The target is a DUF2922 domain-containing protein from Desulfitobacteriaceae.

Target sequence: MGLSTRKVARLVFTTAGGGTFTITLPDPREDVQVTEIVAAMESLIASDIYMTAVGALTGIKDAKIVDTTINDLFDPAAG

Starting nanobody, numbered sequentially along the chain: QVQLQESGGGSVQAGGSLRLSCVASGSIDNILITDWYRQAPGKQRELVAGINIRGKTFYGDFVKGRFTISRDNAKNTVYLQMDSLKPEDTAVYYCAAFQRLSPSGLAFYWGHGTQVTVSS

Co-folded model of the target and the binder:
């Protein structure tokens, strides 16, 4: 009732300037596979569409699903 | 939300050609990249080709000049022309797209896939 869940995929890239850049994908599919995520990140790198403050995307550093559950302890509209 | 609909799959003999189409509909503003991926039974899904909003194209190494990605912006359609098909090109081909939501946020969409079968 007062419990909500939000999922995002956080895709972390290395950059030409040496720092990292994170792209967020909201609402990933429930059945998303690691191989799909890796292929998507390779496309983002190959496309050369991102010009970040730290340079172009150069590689994959990390990818994770961040699942946030909020328990709303007071929700007068519930019911 | 973006909807992607693939078409053009089917069966051909080795050496033949097919043209796949991917029509985007819905809230299609700010699509930065449209891709084709493929997945054969028992294999990992792999990038075949992509085209970005500026028209830059890129291809998987296995393509070796046999496939061409193109876009018709008036029809919101991306094509994959597949020539010199080989039996190893047999797979389900998926359209996918990235849409910019914010400076660092993207939506990523897949189509349902279209089967390509190449007989020797």
């Amino acid at each position: 009732m007062g419990l909500s869940t939000r999922k995002v995929a956080r895709l972390v890239f290395t950059t030409a300037g040496g720092g990292t850049f994170t792209i967020t994908l909201p609402d990933p599919r429930e059945d998303v596979q690691v191989t799909e995520i890796v292929a998507a990140m390779e496309s983002l790198i190959a496309s050369d569409i991102y010009m970040t403050a730290v340079g172009a995307l150069t590689g994959i550093k990390d990818a994770k699903i961040v699942d946030t559950t909020i328990n709303d302890l007071f929700d007068p509209a519930a019911g | 939300q973006v909807q992607l609909q693939e078409s053009g799959g089917g069966s051909v003999q080795a050496g033949g050609s097919l043209r796949l189409s991917c029509v985007a509909s819905g809230s299609i503003d700010n699509i930065l990249i449209t891709d084709w991926y493929r997945q054969a039974p028992g294999k990992q899904r792999e990038l075949v080709a992509g085209i970005n909003i500026r028209g830059k194209t890129f291809y998987g190494d296995f393509v070796k000049g046999r496939f061409t990605i193109s876009r018709d912006n008036a029809k919101n359609t991306v094509y994959l022309q597949m020539d010199s098909l080989k039996p190893e090109d047999t797979a389900v081909y998926y359209c996918a797209a990235f849409q910019r939501l914010s400076p660092s946020g993207l939506a990523f969409y897949w189509g349902h896939g279209t089967q390509v079968t190449v007989s020797s």

All structures and effects described here come from a prediction model, and real binding may differ.

## Candidate 1: positions 52 and 108

The nanobody first received Asn52→Asp/Phe108→Leu. Asn52, in CDR2, had hydrogen-bonded to the backbone of target Ser47 and touched Ile49, while Phe108, in CDR3, lay against target Leu25 and Ala40. Predicted binding was essentially unchanged, and the starting design remained the template. Asp52 only grazed the target and Leu108 kept just Leu25, but the nanobody's Arg54 picked up the Ser47 backbone bond, perhaps compensating.

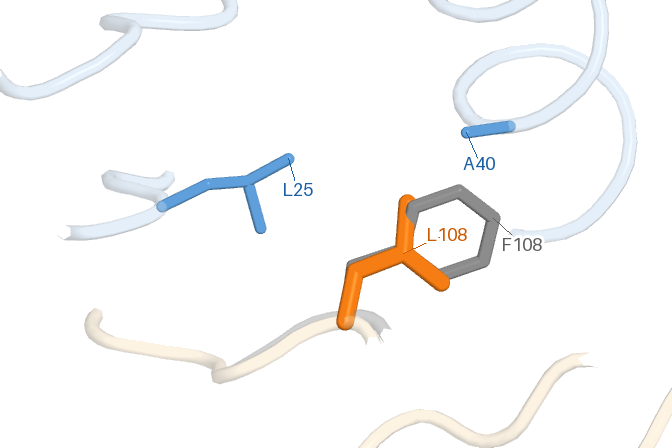
Phe108→Leu beside target Leu25 and Ala40, with the old side chain gray, the new one orange and target residues blue. These views use one predicted model apiece and draw its polar contacts as dashes; a bond that most other predictions lack is treated as absent in the text.

## Candidate 2: positions 52 and 54

Asn52→Thr/Arg54→Leu replaced CDR2 residues that bonded to the target backbone at Ser47 and Asp48, respectively. Predicted affinity held about level, and neither change was kept. Thr52 merely rested against Ser47 and Leu54 found no stable partner, suggesting that these bonds contributed little.

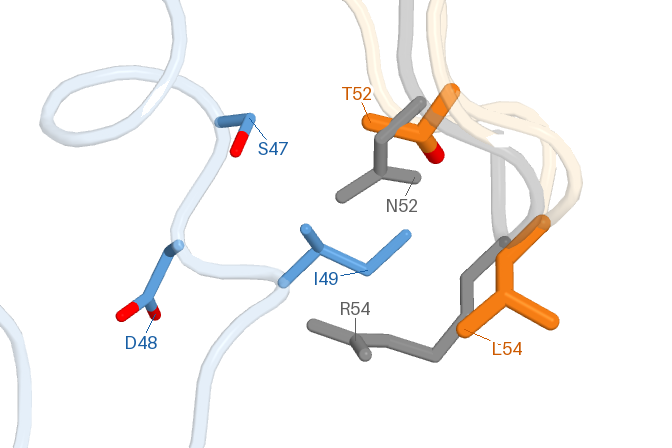
Asn52→Thr/Arg54→Leu with target Ser47, Asp48 and Ile49.

## Candidate 3: positions 33 and 108

Ile33→Gln/Phe108→Leu combined the earlier CDR3 change with one in CDR1, where Ile33 sat against target Leu44, Ser47 and Ile49. Predicted affinity rose, and this became the template. Gln33 hydrogen-bonded to target Ser43 and Ser47, which lie a helical turn apart, and Leu108 again touched Leu25. An amide plausibly suits those hydroxyls better than a hydrocarbon does. Since Leu108 had appeared in a neutral candidate, glutamine was the likelier contributor, though it was not tested alone.

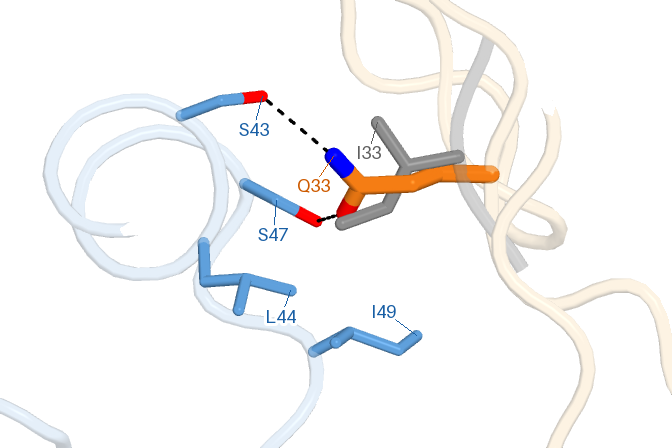
Ile33→Gln among target Ser43, Leu44, Ser47 and Ile49.

## Candidate 4: positions 33 and 106

In Gln33→Ile/Leu106→Ser, the first change undid the serine-binding glutamine. The second removed a CDR3 leucine that nestled among target Ile23, Leu44 and Tyr50 while its backbone paired with Thr24. The candidate was inferior by the score and was dropped. Ser106 preserved the backbone pairing and bonded to Tyr50 but gave up the hydrophobic contacts, and Ile33 could not bond to the serines. Either loss could account for the decline.

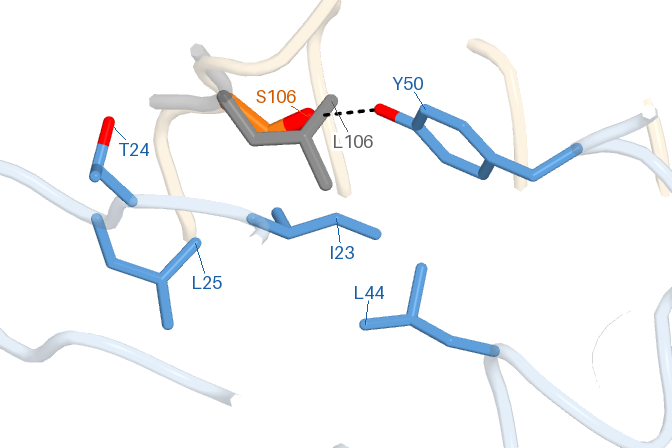
Leu106→Ser with target Ile23, Thr24, Leu25, Leu44 and Tyr50.

## Candidate 5: positions 58 and 105

Next came Phe58→Gln/Gly105→Tyr. Phe58, in CDR2, covered Ser43, Ala46 and Ser47 on the target helix, and Gly105, in CDR3, only brushed Thr24 on the target strand. Predicted affinity fell, so the template stood. Gln58 hydrogen-bonded to Ser43 and Tyr105 leaned on Thr24, but the nanobody's Leu101 and Leu108 lost hold of target Pro26 and Leu25. The new bonds may not have repaid the nonpolar contact lost along both helix and strand.

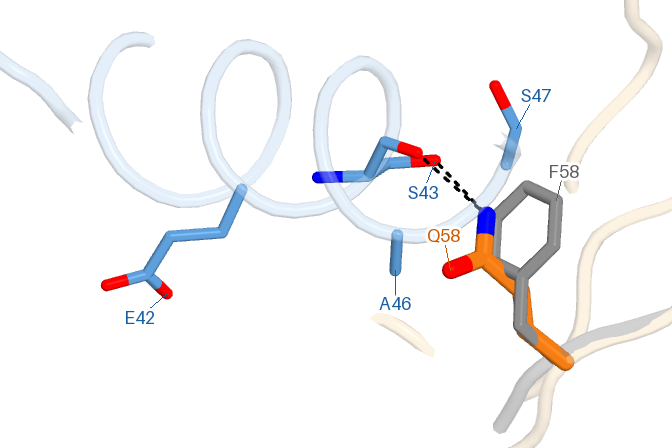
Phe58→Gln with target Glu42, Ser43, Ala46 and Ser47.

## Candidate 6: positions 101 and 104

Leu101→Phe/Ser104→Asn altered CDR3, where Leu101 touched target Pro26 and Ser104 paired, backbone to backbone, with Thr24. Predicted binding was about the same, and the changes were set aside. Phe101 stayed on Pro26, while Asn104 kept the pairing, reached target Phe21 and bonded to the Thr22 backbone. These additions brought no evident benefit.

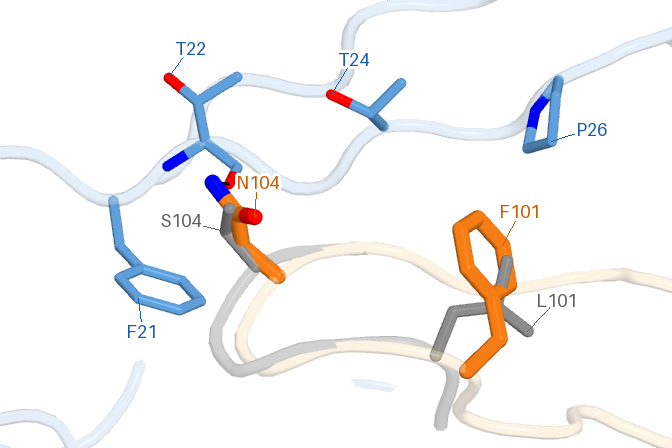
Leu101→Phe/Ser104→Asn along target Phe21, Thr22, Thr24 and Pro26.

## Candidate 7: positions 33 and 98

Gln33→Ile/Phe98→Asn exchanged the glutamine at the target serines and a CDR3 ring seated on target Ala40 and Leu44. Predicted affinity was lower, and the candidate was discarded. Ile33 returned to its original contacts, and Asn98 barely reached Ala40 and Ser43. A short polar side chain is probably a poor cover for this nonpolar stretch of helix, although its effect could not be separated from the loss of Gln33.

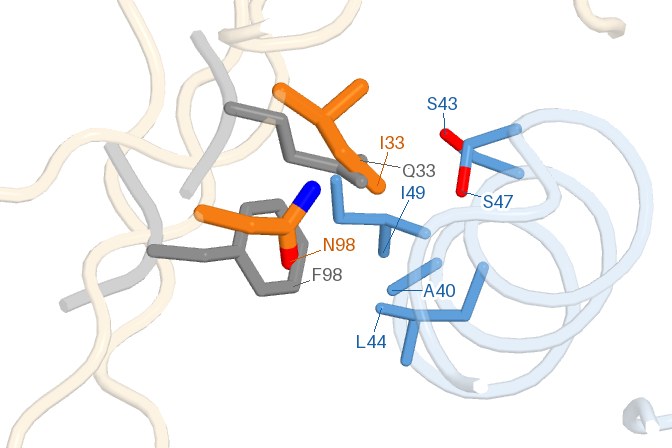
Gln33→Ile/Phe98→Asn against target Ala40, Ser43, Leu44, Ser47 and Ile49.

## Candidate 8: positions 52 and 58

Asn52→Leu/Phe58→Leu removed an amide bonded to target Ser47 and the ring over target Ser43, Ala46 and Ser47. Predicted affinity hardly moved, leaving the template in place. Leu52 lay against Ser47 and Ile49, Leu58 retained Ala46 and Ser47, and the nanobody's Lys56 bonded to the Ser47 backbone. Nonpolar cover at 58 seemed sufficient without an aromatic ring.

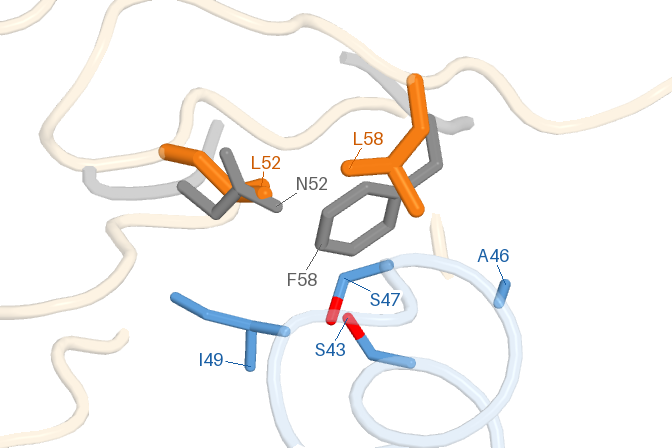
Asn52→Leu/Phe58→Leu with target Ser43, Ala46, Ser47 and Ile49.

## Candidate 9: positions 98 and 106

Phe98→Leu/Leu106→Pro changed CDR3 residues that both touched target Leu44, Phe98 also meeting Ala40 and Leu106 meeting Ile23, Thr24 and Tyr50. Predicted binding was reduced, and the pair was not adopted. Leu98 made only glancing contacts, and Pro106 touched Leu25 in place of leucine's partners. Proline has no backbone NH to donate, which probably explains the lost pairing with Thr24 and may have loosened the loop.

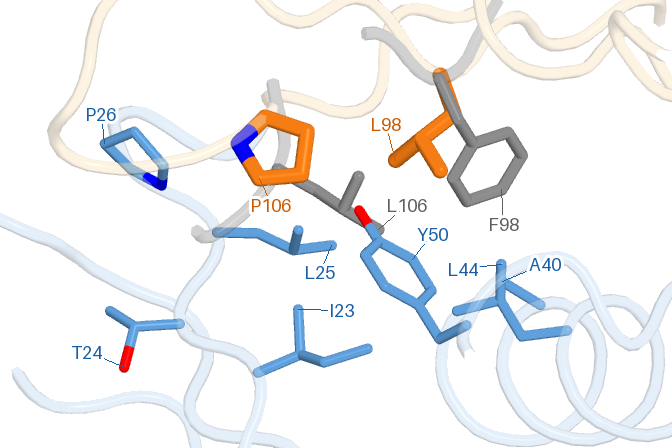
Phe98→Leu/Leu106→Pro with target Ile23 through Pro26, Ala40, Leu44 and Tyr50.

## Candidate 10: positions 58 and 106

Phe58→Tyr/Leu106→Arg added a hydroxyl to the ring on the target helix and replaced the leucine lodged among target Ile23, Leu44 and Tyr50. Predicted affinity fell sharply, and the template was retained. The model could not place the nanobody reliably, so no new contacts could be read. A long, charged side chain in that hydrophobic site was the more plausible cause.

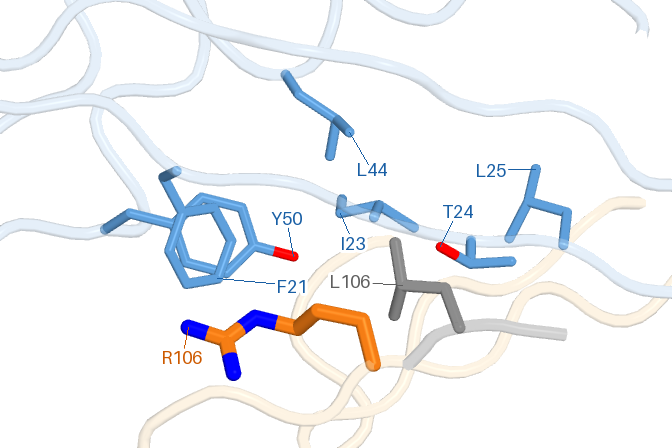
Leu106→Arg with target Phe21, Ile23, Thr24, Leu25, Leu44 and Tyr50.

## Candidate 11: positions 58, 98 and 103

Phe58→Tyr/Phe98→Leu/Pro103→Arg altered the rings over target Ala46 and Ala40, along with a CDR3 proline that skimmed target Phe21 and Tyr50. Predicted binding was effectively unchanged, and nothing was carried forward. Tyr58 covered Ala46 and Ser47, Leu98 touched Leu44, and Arg103 remained peripheral. With Tyr58 and Leu98 tolerated here, the declines in candidates 9 and 10 pointed more firmly to the loss of Leu106.

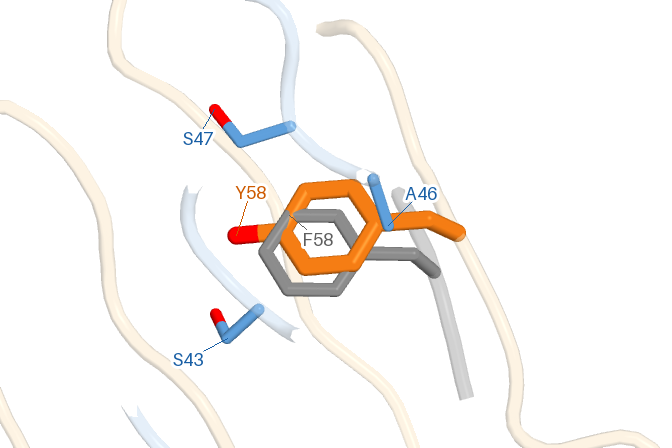
Phe58→Tyr over target Ser43, Ala46 and Ser47.

## Candidate 12: positions 103 and 104

Pro103→Asn/Ser104→Trp replaced the proline near target Phe21 and Tyr50 and the serine paired with Thr24. The candidate was level with the template by the score and did not replace it. Asn103 stayed marginal, while Trp104 lay against Phe21 and maintained the pairing. Position 104 appeared to work mainly through its backbone, accepting very different side chains.

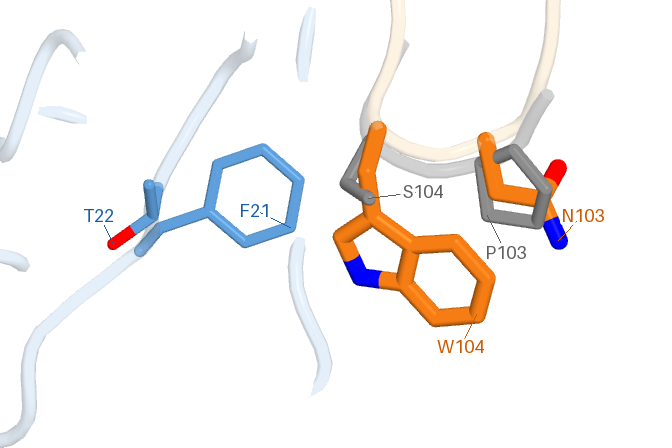
Pro103→Asn/Ser104→Trp near target Phe21 and Thr22.

## Candidate 13: positions 52 and 105

Asn52→Arg/Gly105→Gln lengthened the residue contacting target Ser47 and Ile49 and gave a side chain to the glycine beside Thr24. Predicted affinity was higher, making this the new template. Arg52 bonded to the target backbone at both Ser47 and Asp48, and Gln105 reached Pro26. In the nanobody framework, Arg45 and Trp110 gained contacts with target Thr35 and Glu36, respectively. Arginine suits exposed carbonyls at a helix end, but the added contact on the strand could equally have been responsible.

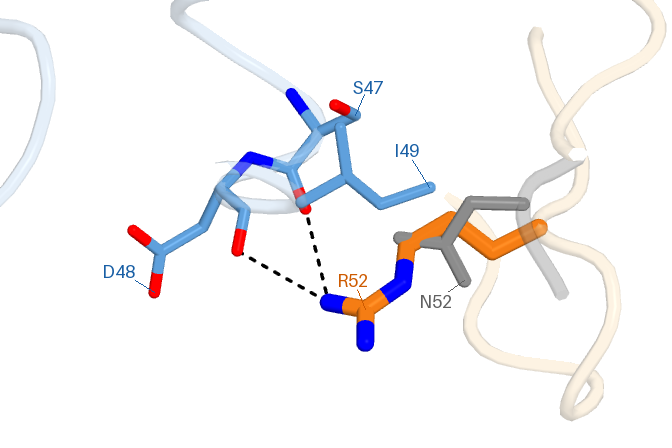
Asn52→Arg with target Ser47, Asp48 and Ile49.

## Candidate 14: positions 101 and 108

Leu101→Val/Leu108→Phe shortened the side chain on target Pro26 and restored the original ring beside Leu25. The candidate was far inferior by the score, yielded no trustworthy binding arrangement and was rejected. Valine may have been too short to reach Pro26, or phenylalanine may no longer have fitted the revised loop. The starting design had accommodated Phe108, so the cause remained uncertain.

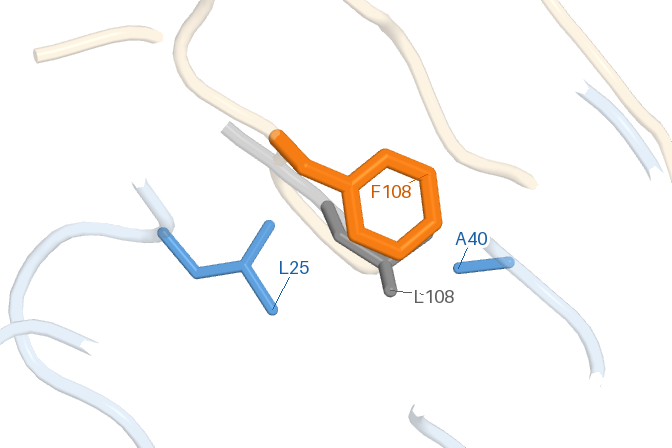
Leu108→Phe beside target Leu25 and Ala40.

## Candidate 15: positions 56, 98 and 106

Lys56→Leu/Phe98→Trp/Leu106→Thr changed a CDR2 lysine bonded to the backbone of target Ser47, the ring on Ala40 and Leu44, and the leucine among Ile23, Leu44 and Tyr50. Predicted binding was greatly reduced, and the template stayed. The predicted complex was too uncertain to interpret. Threonine is smaller and more polar than leucine and tryptophan bulkier than phenylalanine, so the hydrophobic center may have fitted poorly, but no single change could be blamed.

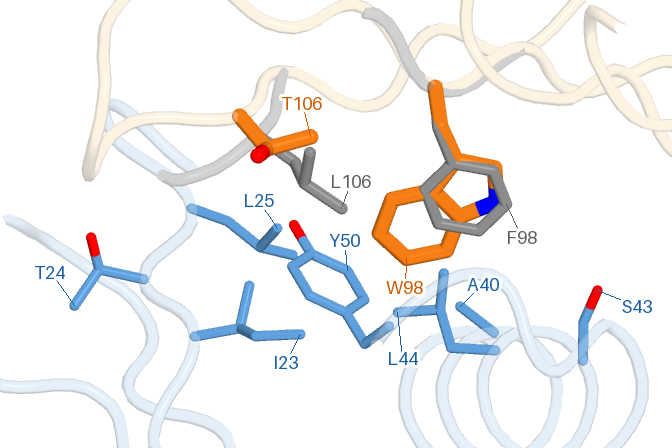
Phe98→Trp/Leu106→Thr, superimposed on the template's pose, with target Ile23, Thr24, Leu25, Ala40, Ser43, Leu44 and Tyr50.

## Candidate 16: positions 33 and 98

Gln33→Ile/Phe98→Trp again replaced the glutamine bonded to target Ser43 and Ser47, this time enlarging the ring on Ala40 and Leu44. Predicted affinity fell steeply, and neither change survived. Trp98 kept those partners and bonded to the Ala40 backbone, but Ile33 lacked the serine bonds, and framework residues Arg45 and Leu47 lost target Thr35 and Ser43. The larger ring may have shifted the nanobody on the helix, though the contacts did not fully explain so large a drop.

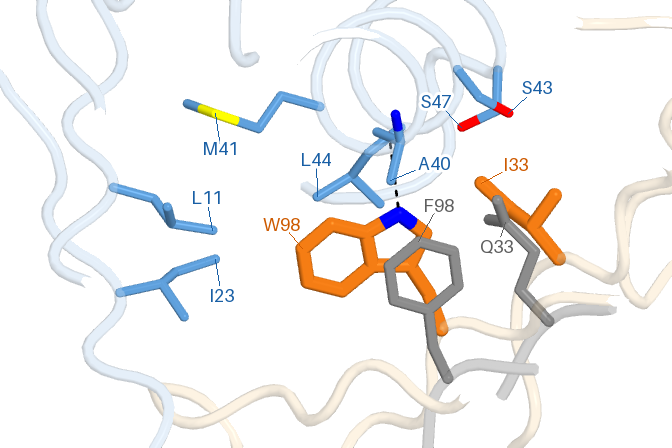
Gln33→Ile/Phe98→Trp with target Leu11, Ile23, Ala40, Met41, Ser43, Leu44 and Ser47.

## Candidate 17: positions 52 and 105

Arg52→Asn/Gln105→Val withdrew the arginine from the target backbone at Ser47 and Asp48 and replaced the glutamine on Pro26. Predicted affinity was similar, so the template was left alone. Asn52 resumed its bonds to Ser47, and Val105 spanned Thr24 and Pro26. This sequence differed from candidate 3 only at 105, yet matched its successor, suggesting that a side chain reaching Pro26 was useful and Arg52 dispensable.

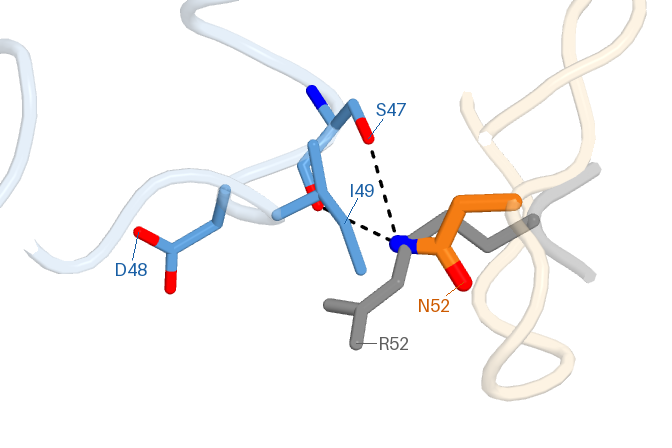
Arg52→Asn with target Ser47, Asp48 and Ile49.

## Candidate 18: positions 104, 105 and 107

Ser104→Asn/Gln105→Val/Ala107→Gly reworked CDR3, where Ser104 paired with target Thr24, Gln105 touched Pro26 and Ala107 had no consistent partner. Predicted binding was improved, and all three changes were kept. Asn104 added Phe21 while preserving the pairing, Val105 covered Thr24 and Pro26, and Gly107 still made no steady contact. Valine favors an extended backbone and glycine may have let the loop settle, but Asn104 and Val105 had each appeared in neutral candidates, and the gain could not be assigned to one change.

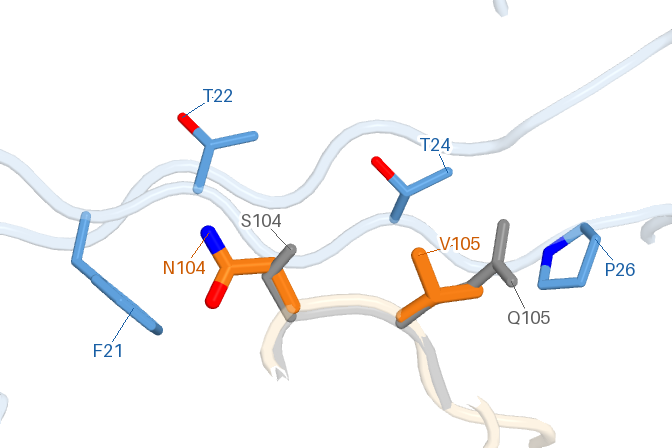
Ser104→Asn/Gln105→Val along target Phe21, Thr22, Thr24 and Pro26.

## What the predictions favor

Candidate 18 was the best design, with a confidently modelled interface and a predicted affinity far higher than at the start. It carried Ile33→Gln/Asn52→Arg/Ser104→Asn/Gly105→Val/Ala107→Gly/Phe108→Leu.

Final sequence: QVQLQESGGGSVQAGGSLRLSCVASGSIDNILQTDWYRQAPGKQRELVAGIRIRGKTFYGDFVKGRFTISRDNAKNTVYLQMDSLKPEDTAVYYCAAFQRLSPNVLGLYWGHGTQVTVSS

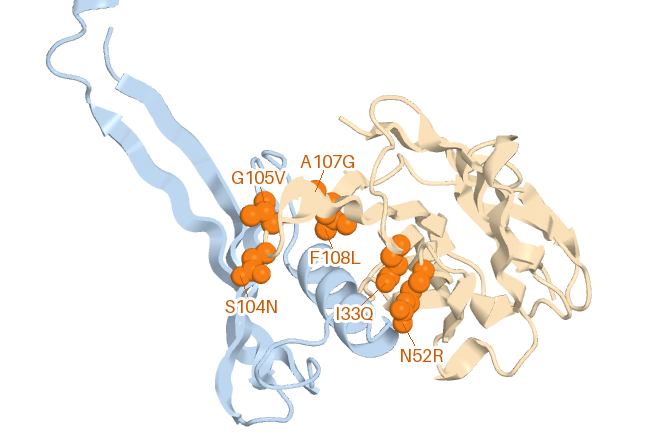
The whole final complex, with the target pale blue, the nanobody pale orange and side chains that differ from the start as orange spheres.

The predictions favored a binder that gripped the target's strand and helix together. Along the strand, the backbones of nanobody residues 104 and 106 paired with target Thr24, while Leu106 filled the hydrophobic site formed by Ile23, Leu44 and Tyr50. Leucines at 101 and 108 covered target Pro26 and Leu25, helped by a modest side chain, valine or glutamine, at 105.

On the helix, the preferred binder residues were glutamine at 33 for target Ser43 and Ser47, phenylalanine or leucine at 98 for Leu44, and a largely nonpolar side chain at 58 for Ala46 and Ser47. Framework residues, including Tyr37, Arg45 and Trp110, held the end of the helix from Thr35 to Ala40. Binder positions 52, 54 and 103, and the side chain at 104, were permissive.

Although these changes were tested only in combination, the predictions argued most consistently against replacing Leu106, reverting Gln33 to isoleucine, or putting asparagine or tryptophan at 98. Gln58 with Tyr105, and Val101 with Phe108, were also disfavored. Extra hydrogen bonds were no substitute for keeping the hydrophobic center well fitted.